# Reading a minibinder's interface through its mutants

The surface this binder covers is a patchwork of helix, strand and loop, where oily and aromatic side chains lie beside charged ones and exposed backbone. It belongs to a CREG-like beta-barrel domain-containing protein from Bdellovibrionota.

The target sequence: MTTNEQWNTALELLENCREGILSTHSLDVPGYPFGSLTPYALDQNNRPVILISAIAQHTKNLITNPKVCLTVAETADTQNKQALARLSFMADAELVSKDQDTFDRYFARFPESRAYFGTHDFAFYRLNPVRLRFIGGFGKIFWIEKEALK

The starting design, a 94-residue minibinder: SEEEAEENRREFARVIRRLLRVLDRSGASEEFKGVARRTLEAIGKADFSHLNRGEFARLVGRILDVLFGDADGPEEFLADVRKVVAEVAEEARR

Predicted complex (target, then binder):
């Protein structure tokens, strides 16, 4: 597969999922990861964007160490779970401010989030890619370098 | 319908009041209580008129799980949130 075909395969999975497991560096158990179920939307450059609260454990972890991984996976009622695709999106988290296009994309996907964003206790973070790992059925297994993302 | 929307508002108001009472009696920090209170009050004003009962129940469960599922707060409060989410989820199966 070409680099473009590999990215398009991973992007299709990202577009079809609405949430993933965000791995952060645990403050409460130093040296260990913490996994959080995290909804996301894609910005205009197909980077995941999350909206997280000041009281969430993953928010406190992410602020202290912005190196994270968002893992997304297909879900289906199938006896062959190993044919389901998954993606590990290793990234540096970055606070997003004054980017109304990004906010509007998130709100279009999660309209209810407008209400709690207005409290100012939640902030948007963009996941800037470092390196991606795609694992799918039928031998579709590859690394995706950040330069491949359009 | 207007009747479903009004019923959704009443049920959600009851959920919000219950969680606020548990929050207030908890040993949580003032920061946690402030964020949680503002959040619960904000989502309590949300417009659910476009949802049927099943959609409403699923949305309420998801909102509470997103906001409090991984919250760094007192165990008793978080347990009550999980109990509410479970009750709402059971209603959605109807």
């Amino acid at each position: 597969m070409t680099t473009n075909e590999q990215w398009n395969t991973a992007l299709e999975l990202l577009e079809n999922c609405r949430e993933g497991i965000l791995s952060t560096h645990s403050l409460d158990v130093p040296g260990y990861p913490f996994g959080s179920l995290t909804p996301y939307a894609l910005d205009q450059n197909n980077r995941p964007v999350i909206l997280i609260s000041a009281i969430a454990q993953h928010t406190k972890n992410l602020i202290t160490n912005p190196k994270v991984c968002l893992t997304v996976a297909e879900t289906a009622d199938t006896q062959n779970k190993q044919a389901l695709a998954r993606l590990s999106f290793m990234a540096d988290a970055e606070l997003v401010s004054k980017d109304q296009d990004t906010f509007d994309r998130y709100f279009a996907r999660f309209p209810e989030s407008r209400a709690y964003f207005g409290t100012h206790d939640f902030a948007f973070y963009r996941l800037n890619p470092v390196r991606l790992r795609f694992i799918g059925g039928f031998g579709k297994i590859f690394w995706i370098e950040k330069e491949a993302l359009k | 319908s207007e009747e479903e929307a009004e019923e959704n508002r009443r049920e959600f108001a009851r959920v919000i009041r219950r969680l606020l009472r548990v929050l207030d009696r908890s040993g949580a920090s003032e920061e946690f209580k402030g964020v949680a209170r503002r959040t619960l009050e904000a989502i309590g004003k949300a417009d659910f008129s476009h949802l049927n009962r099943g959609e409403f129940a699923r949305l309420v469960g998801r909102i509470l799980d997103v906001l409090f599922g991984d919250a760094d707060g007192p165990e008793e409060f978080l347990a009550d949130v999980r109990k509410v989410v479970a009750e709402v989820a059971e209603e959605a199966r109807r």

All structures and outcomes here come from computation, and none from experiment. Mutations are always in the binder, and each mutant is built on and compared with the running best, initially the starting design.

## 1. Ala36 and Arg38

In helix 2, Ala36 has no steady target contact, while Arg38 rests on the target's Thr119 and forms a salt bridge with its Asp121. Would serine in place of Ala36, with tyrosine in place of Arg38, be a gain or a loss for predicted binding?

A large loss. Serine grazes the target's Ile55, and tyrosine keeps Thr119 but cannot make the salt bridge. The missing charge is a likely cause, though the mutations are not separated.

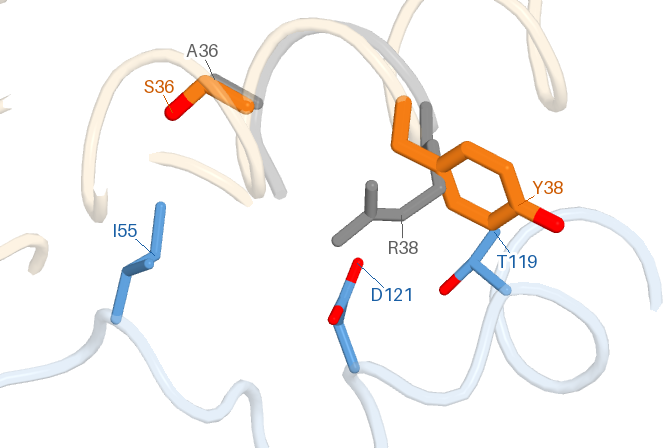
Serine at 36 and tyrosine at 38 near target Ile55, Thr119 and Asp121, with old side chains gray, new ones orange and target residues blue. Only one of the repeated predictions is pictured each time, with dashes for its possible hydrogen bonds; a bond that most other predictions lack is treated as absent in the text.

## 2. Phe32 and Phe68

Phe32 in helix 2 and Phe68 in helix 3 both press on the target's Ile55. With glutamate in place of Phe32 and valine in place of Phe68, which way does modelled binding move?

Downward. Glutamate still meets Ile55, but valine has no steady target contact. Together they probably leave this oily residue less well covered.

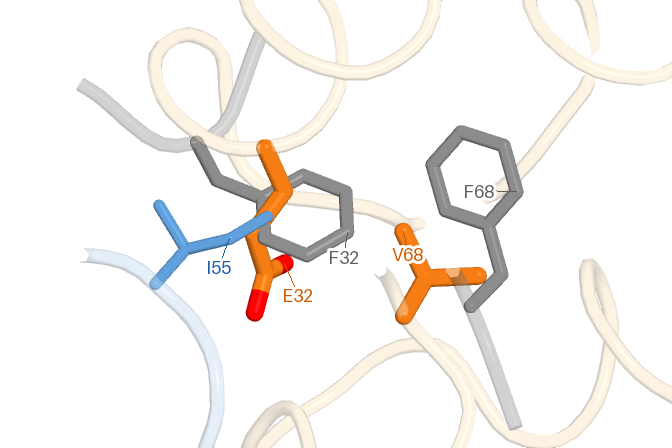
Glutamate at 32 and valine at 68 with target Ile55.

## 3. Asp65

Asp65, in helix 3, only brushes the target's Leu37. What does asparagine in place of Asp65 do to predicted affinity?

It raises it, and this mutant becomes the running best. Asparagine hydrogen-bonds to the Leu37 backbone, and the binder's Arg62 picks up target Pro39 and Phe110. An amide can donate a hydrogen bond where a charged carboxylate cannot, which may explain the gain.

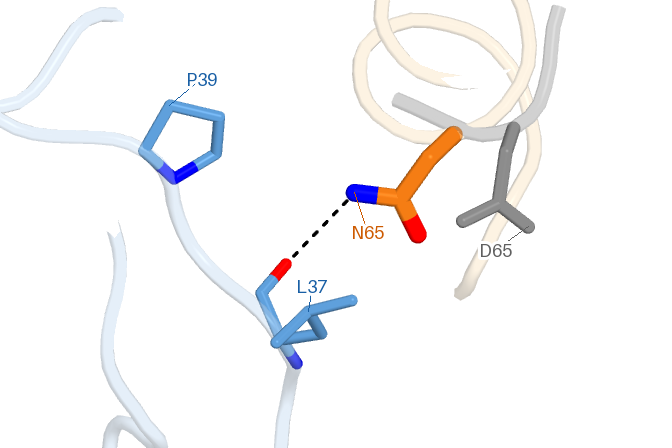
Asparagine at 65 beside target Leu37 and Pro39.

## 4. Ala71

Ala71, in the loop after helix 3, lies against the target's Ile55. Is valine in place of Ala71 a predicted gain or loss?

Neither, so alanine stays. Valine keeps the contact. The binder's Asp70 gains hydrogen bonds to target His58, while its Asp72 loses a backbone bond to Ile55 and a salt bridge to target Lys60. These shifts may roughly cancel.

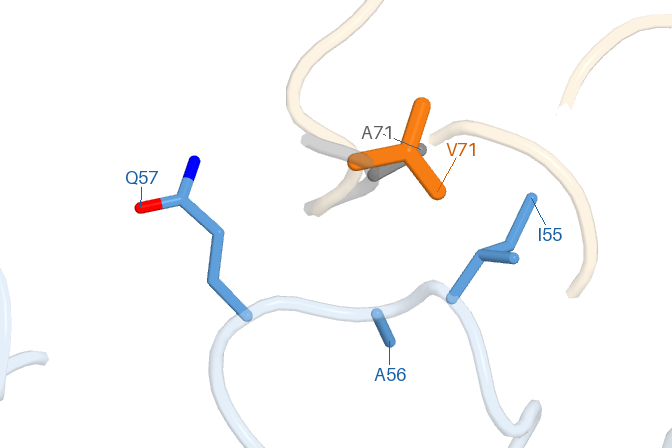
Valine at 71 near target Ile55, Ala56 and Gln57.

## 5. Thr39

Thr39, in helix 2, sits against the target's Tyr116 and Phe122. With arginine in place of Thr39, where does computed binding go?

Sharply down. Arginine finds a hydrogen bond to target Ser53 and a salt bridge to Asp121, but leaves Tyr116, and the binder's Phe68 comes off Ile55. Despite its new bonds, the long, charged side chain probably crowds this aromatic patch.

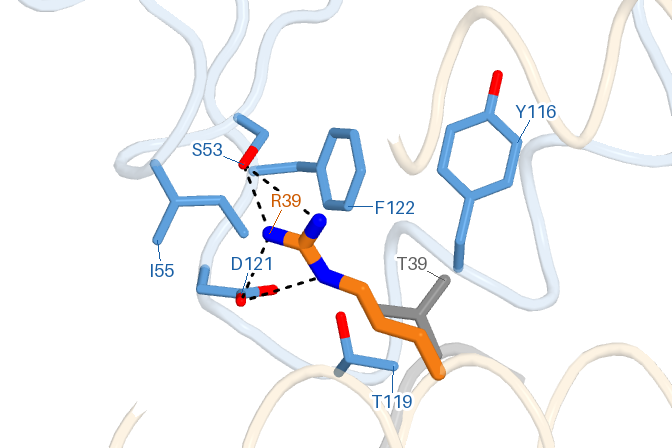
Arginine at 39 among target Ser53, Ile55, Tyr116, Thr119, Asp121 and Phe122.

## 6. Phe32

Phe32 leans on the target's Ile55. How does asparagine in place of Phe32 affect expected affinity?

It reduces it. Asparagine still touches Ile55, but a small amide is presumably a poorer partner for a hydrocarbon than a broad ring. Glutamate, also polar, was part of the loss in mutant 2.

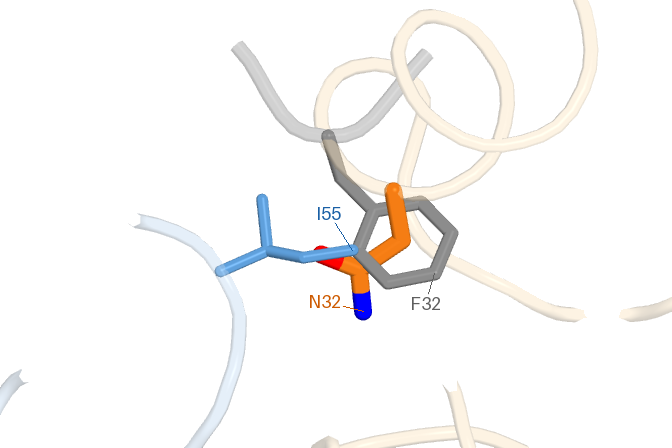
Asparagine at 32 beside target Ile55.

## 7. Asn65

Asn65 hydrogen-bonds to the backbone of the target's Leu37. Would phenylalanine in place of Asn65 help or hurt predicted binding?

It hurts. The ring packs against Leu37 but gives up the hydrogen bond. Asparagine has now beaten both aspartate and phenylalanine, suggesting that a neutral donor suits this spot.

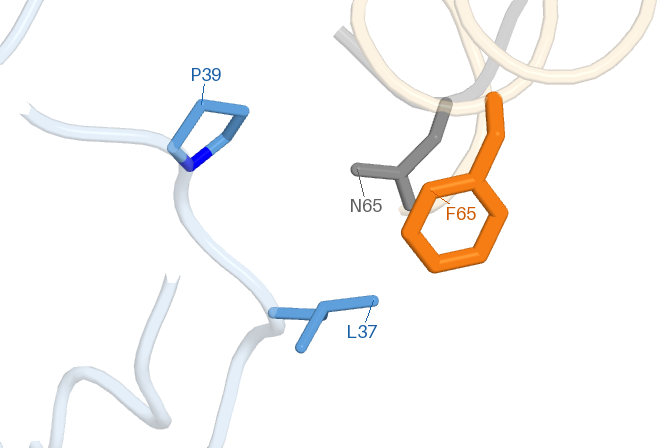
Phenylalanine at 65 beside target Leu37 and Pro39.

## 8. Ala71

Ala71 still rests on the target's Ile55. In which direction does leucine in place of Ala71 send modelled binding?

Steeply downward. Leucine reaches target Ala56 as well as Ile55, but the binder's Asn65 loses its hydrogen bond and its Phe68 leaves Ile55. Since valine was tolerated, leucine's extra length is the likely trouble.

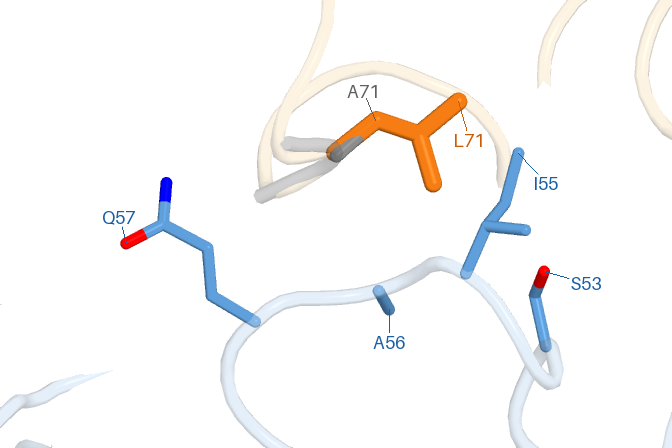
Leucine at 71 near target Ser53, Ile55, Ala56 and Gln57.

## 9. Leu59 and Asp72

Leu59, in helix 3, touches the target's Glu112. The loop residue Asp72 contacts target Gln57, bonds backbone to backbone with Ile55 and pairs with Lys60, though it lies near the like-charged Asp28. What do phenylalanine in place of Leu59 and threonine in place of Asp72 do to predicted affinity?

They lower it. Phenylalanine keeps Glu112, while threonine only skims the target. Losing the salt bridge and backbone bond may outweigh any relief from repulsion, but either mutation could be responsible.

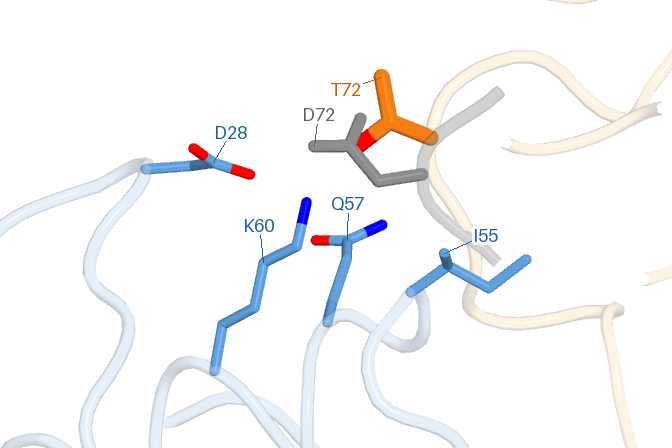
Threonine at 72 near target Asp28, Ile55, Gln57 and Lys60.

## 10. Ile43 and Phe68

Ile43, in helix 2, rests on the target's Tyr116, and Phe68 on its Ile55. Are glutamine in place of Ile43 and tryptophan in place of Phe68 a computed gain or loss?

A heavy loss. Glutamine trades Tyr116 for a hydrogen bond to the backbone of target Glu112, and tryptophan hardly reaches Ile55. Weaker hydrophobic packing at either site could account for it.

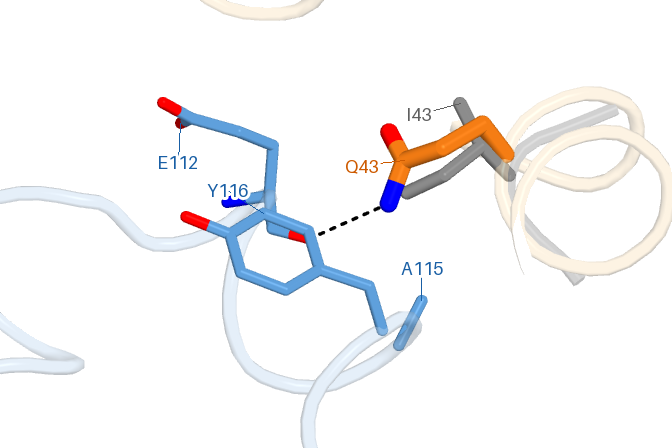
Glutamine at 43 near target Glu112, Ala115 and Tyr116.

## 11. Ala42

Ala42, in helix 2, makes glancing contact with the target's Ala115 and Thr119. With asparagine in place of Ala42, which way does predicted binding shift?

Downward. Asparagine hydrogen-bonds to the Ala115 backbone and meets Thr119, while the binder's Arg62 loses target Pro39. The contacts offer no clear explanation, though the new bond may not repay the cost of stripping water from an amide.

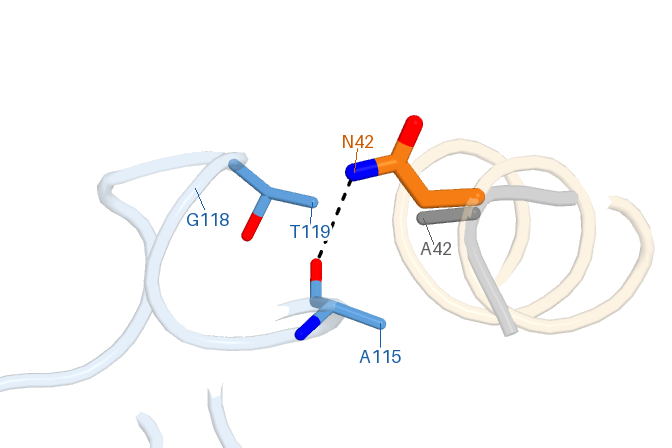
Asparagine at 42 near target Ala115, Gly118 and Thr119.

## 12. Leu67

Leu67, in helix 3, nestles against the target's Tyr116 and Phe122. What does histidine in place of Leu67 do to modelled affinity?

It raises it, giving a new running best. Histidine keeps both aromatic neighbors and adds a hydrogen bond to Tyr116, which the binder's Ala42 and Ile63 now touch too. A flat ring with polar nitrogens seems well matched to a tyrosine's ring and hydroxyl.

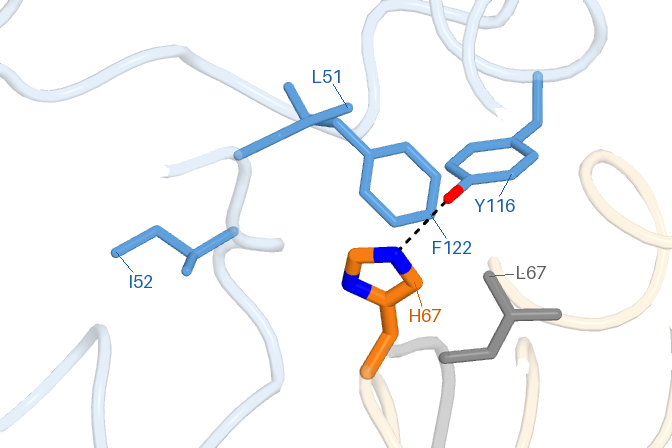
Histidine at 67 among target Leu51, Ile52, Tyr116 and Phe122.

## 13. Ala46 and Asp70

Both sit in loops. Ala46 grazes the target's Ala115, while Asp70 touches target Phe34 and hydrogen-bonds with Gln57 and His58. Would isoleucine in place of Ala46, with glutamate in place of Asp70, be a predicted gain or loss?

A large loss. Isoleucine adds packing on target Glu112 and Ala115. Glutamate meets target Ser36 and has a backbone bond to Gln57, but loses Phe34 and His58. It may be too long for aspartate's network, though isoleucine could share the blame.

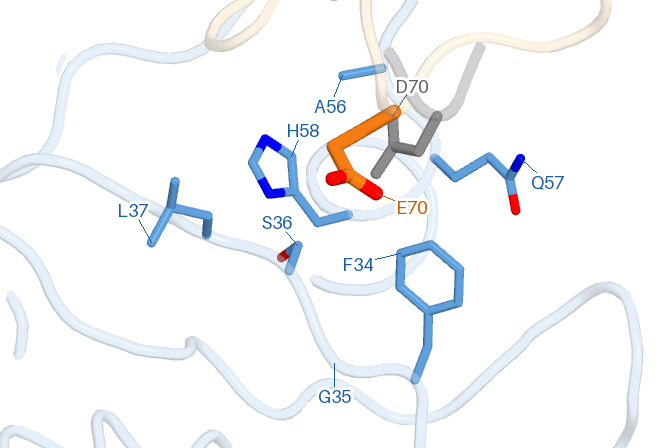
Glutamate at 70 near target Phe34, Ser36, Gln57 and His58.

## 14. His67

His67 packs against the target's Tyr116 and Phe122 and hydrogen-bonds to the tyrosine. Where does valine in place of His67 take computed binding?

Far down. Valine retains only Phe122, and the binder's Ala42 and Ile63 also let go of Tyr116. Valine probably lacks both leucine's reach and histidine's polar ring.

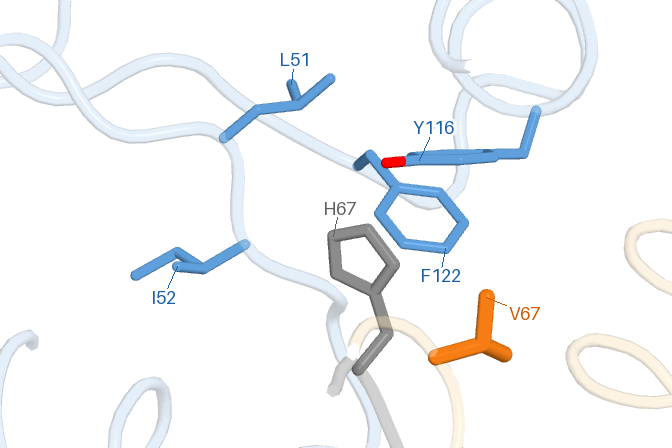
Valine at 67 among target Leu51, Ile52, Tyr116 and Phe122.

## 15. Glu4

Glu4, in helix 1, has no steady target contact. What does isoleucine in place of Glu4 do to expected affinity?

It leaves it about the same, and glutamate stays. Isoleucine finds no partner either, presumably because the position is remote from the interface.

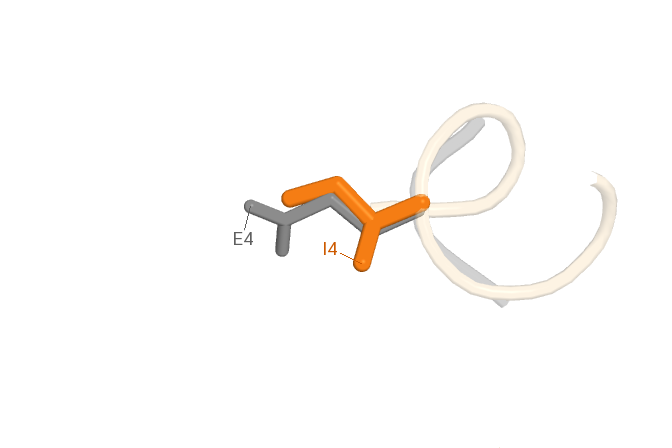
Isoleucine at 4, with no target residue close enough to draw.

## 16. Phe12 and Ala71

Phe12, in helix 1, makes no lasting contact with the target, and Ala71 now only brushes target Ile55 and Gln57. Are asparagine in place of Phe12 and valine in place of Ala71 a modelled gain or loss?

A gain, and both are carried forward. Asparagine stays clear of the target, valine packs on Ile55, and the binder's Phe48 reaches target Ala115. Valine may fill a small gap, but alone it made little difference in an earlier design, so neither mutation can claim the credit.

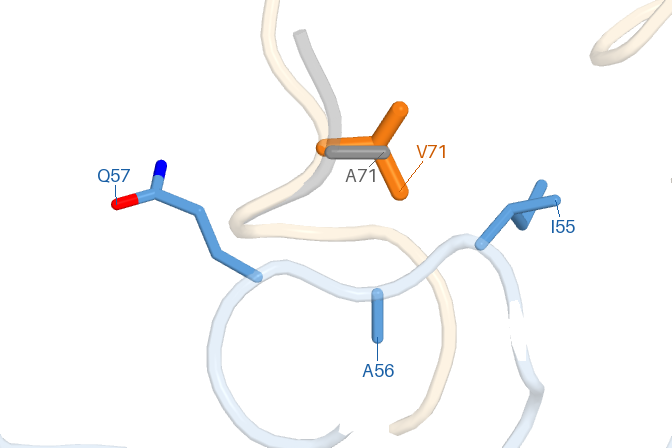
Valine at 71 beside target Ile55, Ala56 and Gln57.

## 17. Phe68

Phe68 now touches both Ile55 and Phe122 of the target. With lysine in place of Phe68, which way does predicted binding go?

Sharply downward. Lysine holds no steady contact, and the binder's His67 loses its hydrogen bond to target Tyr116. A flexible, charged chain is probably a poor substitute for a ring between hydrophobic neighbors.

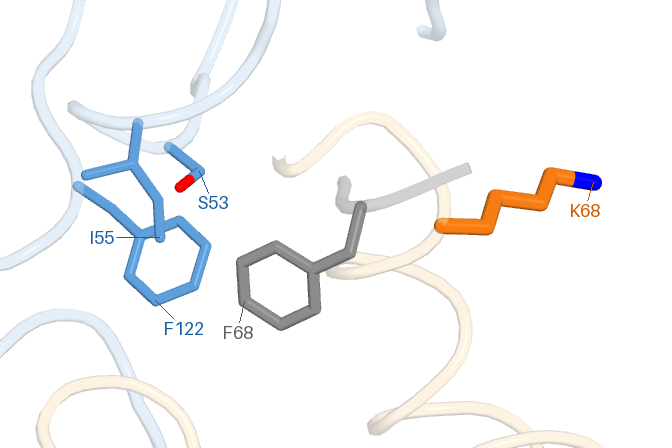
Lysine at 68 near target Ser53, Ile55 and Phe122.

## 18. Phe68

Phe68 still spans the target's Ile55 and Phe122. What does aspartate in place of Phe68 do to computed affinity?

It reduces it greatly. Aspartate has no steady partner, and the binder's Ala42 and Ile43 slip off target Tyr116. With both charges faring badly, the loss of the ring's packing is the likely common cause.

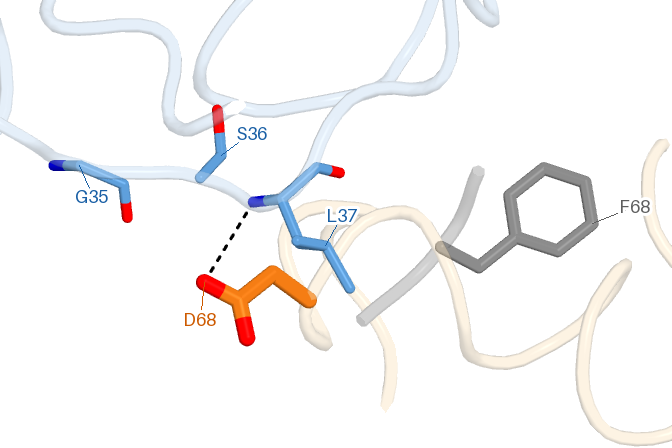
Aspartate at 68 with target Gly35, Ser36 and Leu37, the old binder laid onto the new pose.

## What this target wants

The overall best is mutant 16, which differs from the start by Asn12, Asn65, His67 and Val71. It is predicted to bind far better than the starting design, with a confidently modelled interface.

Its sequence: SEEEAEENRRENARVIRRLLRVLDRSGASEEFKGVARRTLEAIGKADFSHLNRGEFARLVGRILNVHFGDVDGPEEFLADVRKVVAEVAEEARR

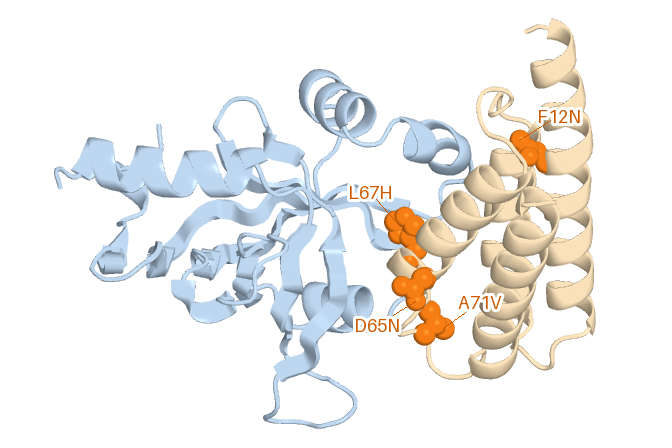
The final complex, with the target pale blue, the binder pale orange and side chains that differ from the start as orange spheres.

The predictions favor hydrophobic cover for the target's Ile55, supplied by the binder's Phe32, Val35, Phe68 and Val71. Phenylalanine is preferred at 32 and 68, while 71 takes alanine or valine but not leucine. Against the target's Tyr116 and Phe122, they favor histidine at 67, which both packs and hydrogen-bonds, with the binder's compact Thr39 and Ala42 and its oily Ile43 around the tyrosine.

Among polar positions, they favor asparagine at 65, although its bond to target Leu37 is not a steady feature of the final model. Arg38, paired with target Asp121, and Asp70, bonded to target Gln57 and His58, also look worth keeping, though each was changed only alongside another residue.

The predictions disfavor a charge at 68, a polar replacement at 32, valine at 67, and arginine at 39 or asparagine at 42, even though these last two make new bonds. On this surface, added hydrogen bonds appear to pay best when the surrounding packing survives.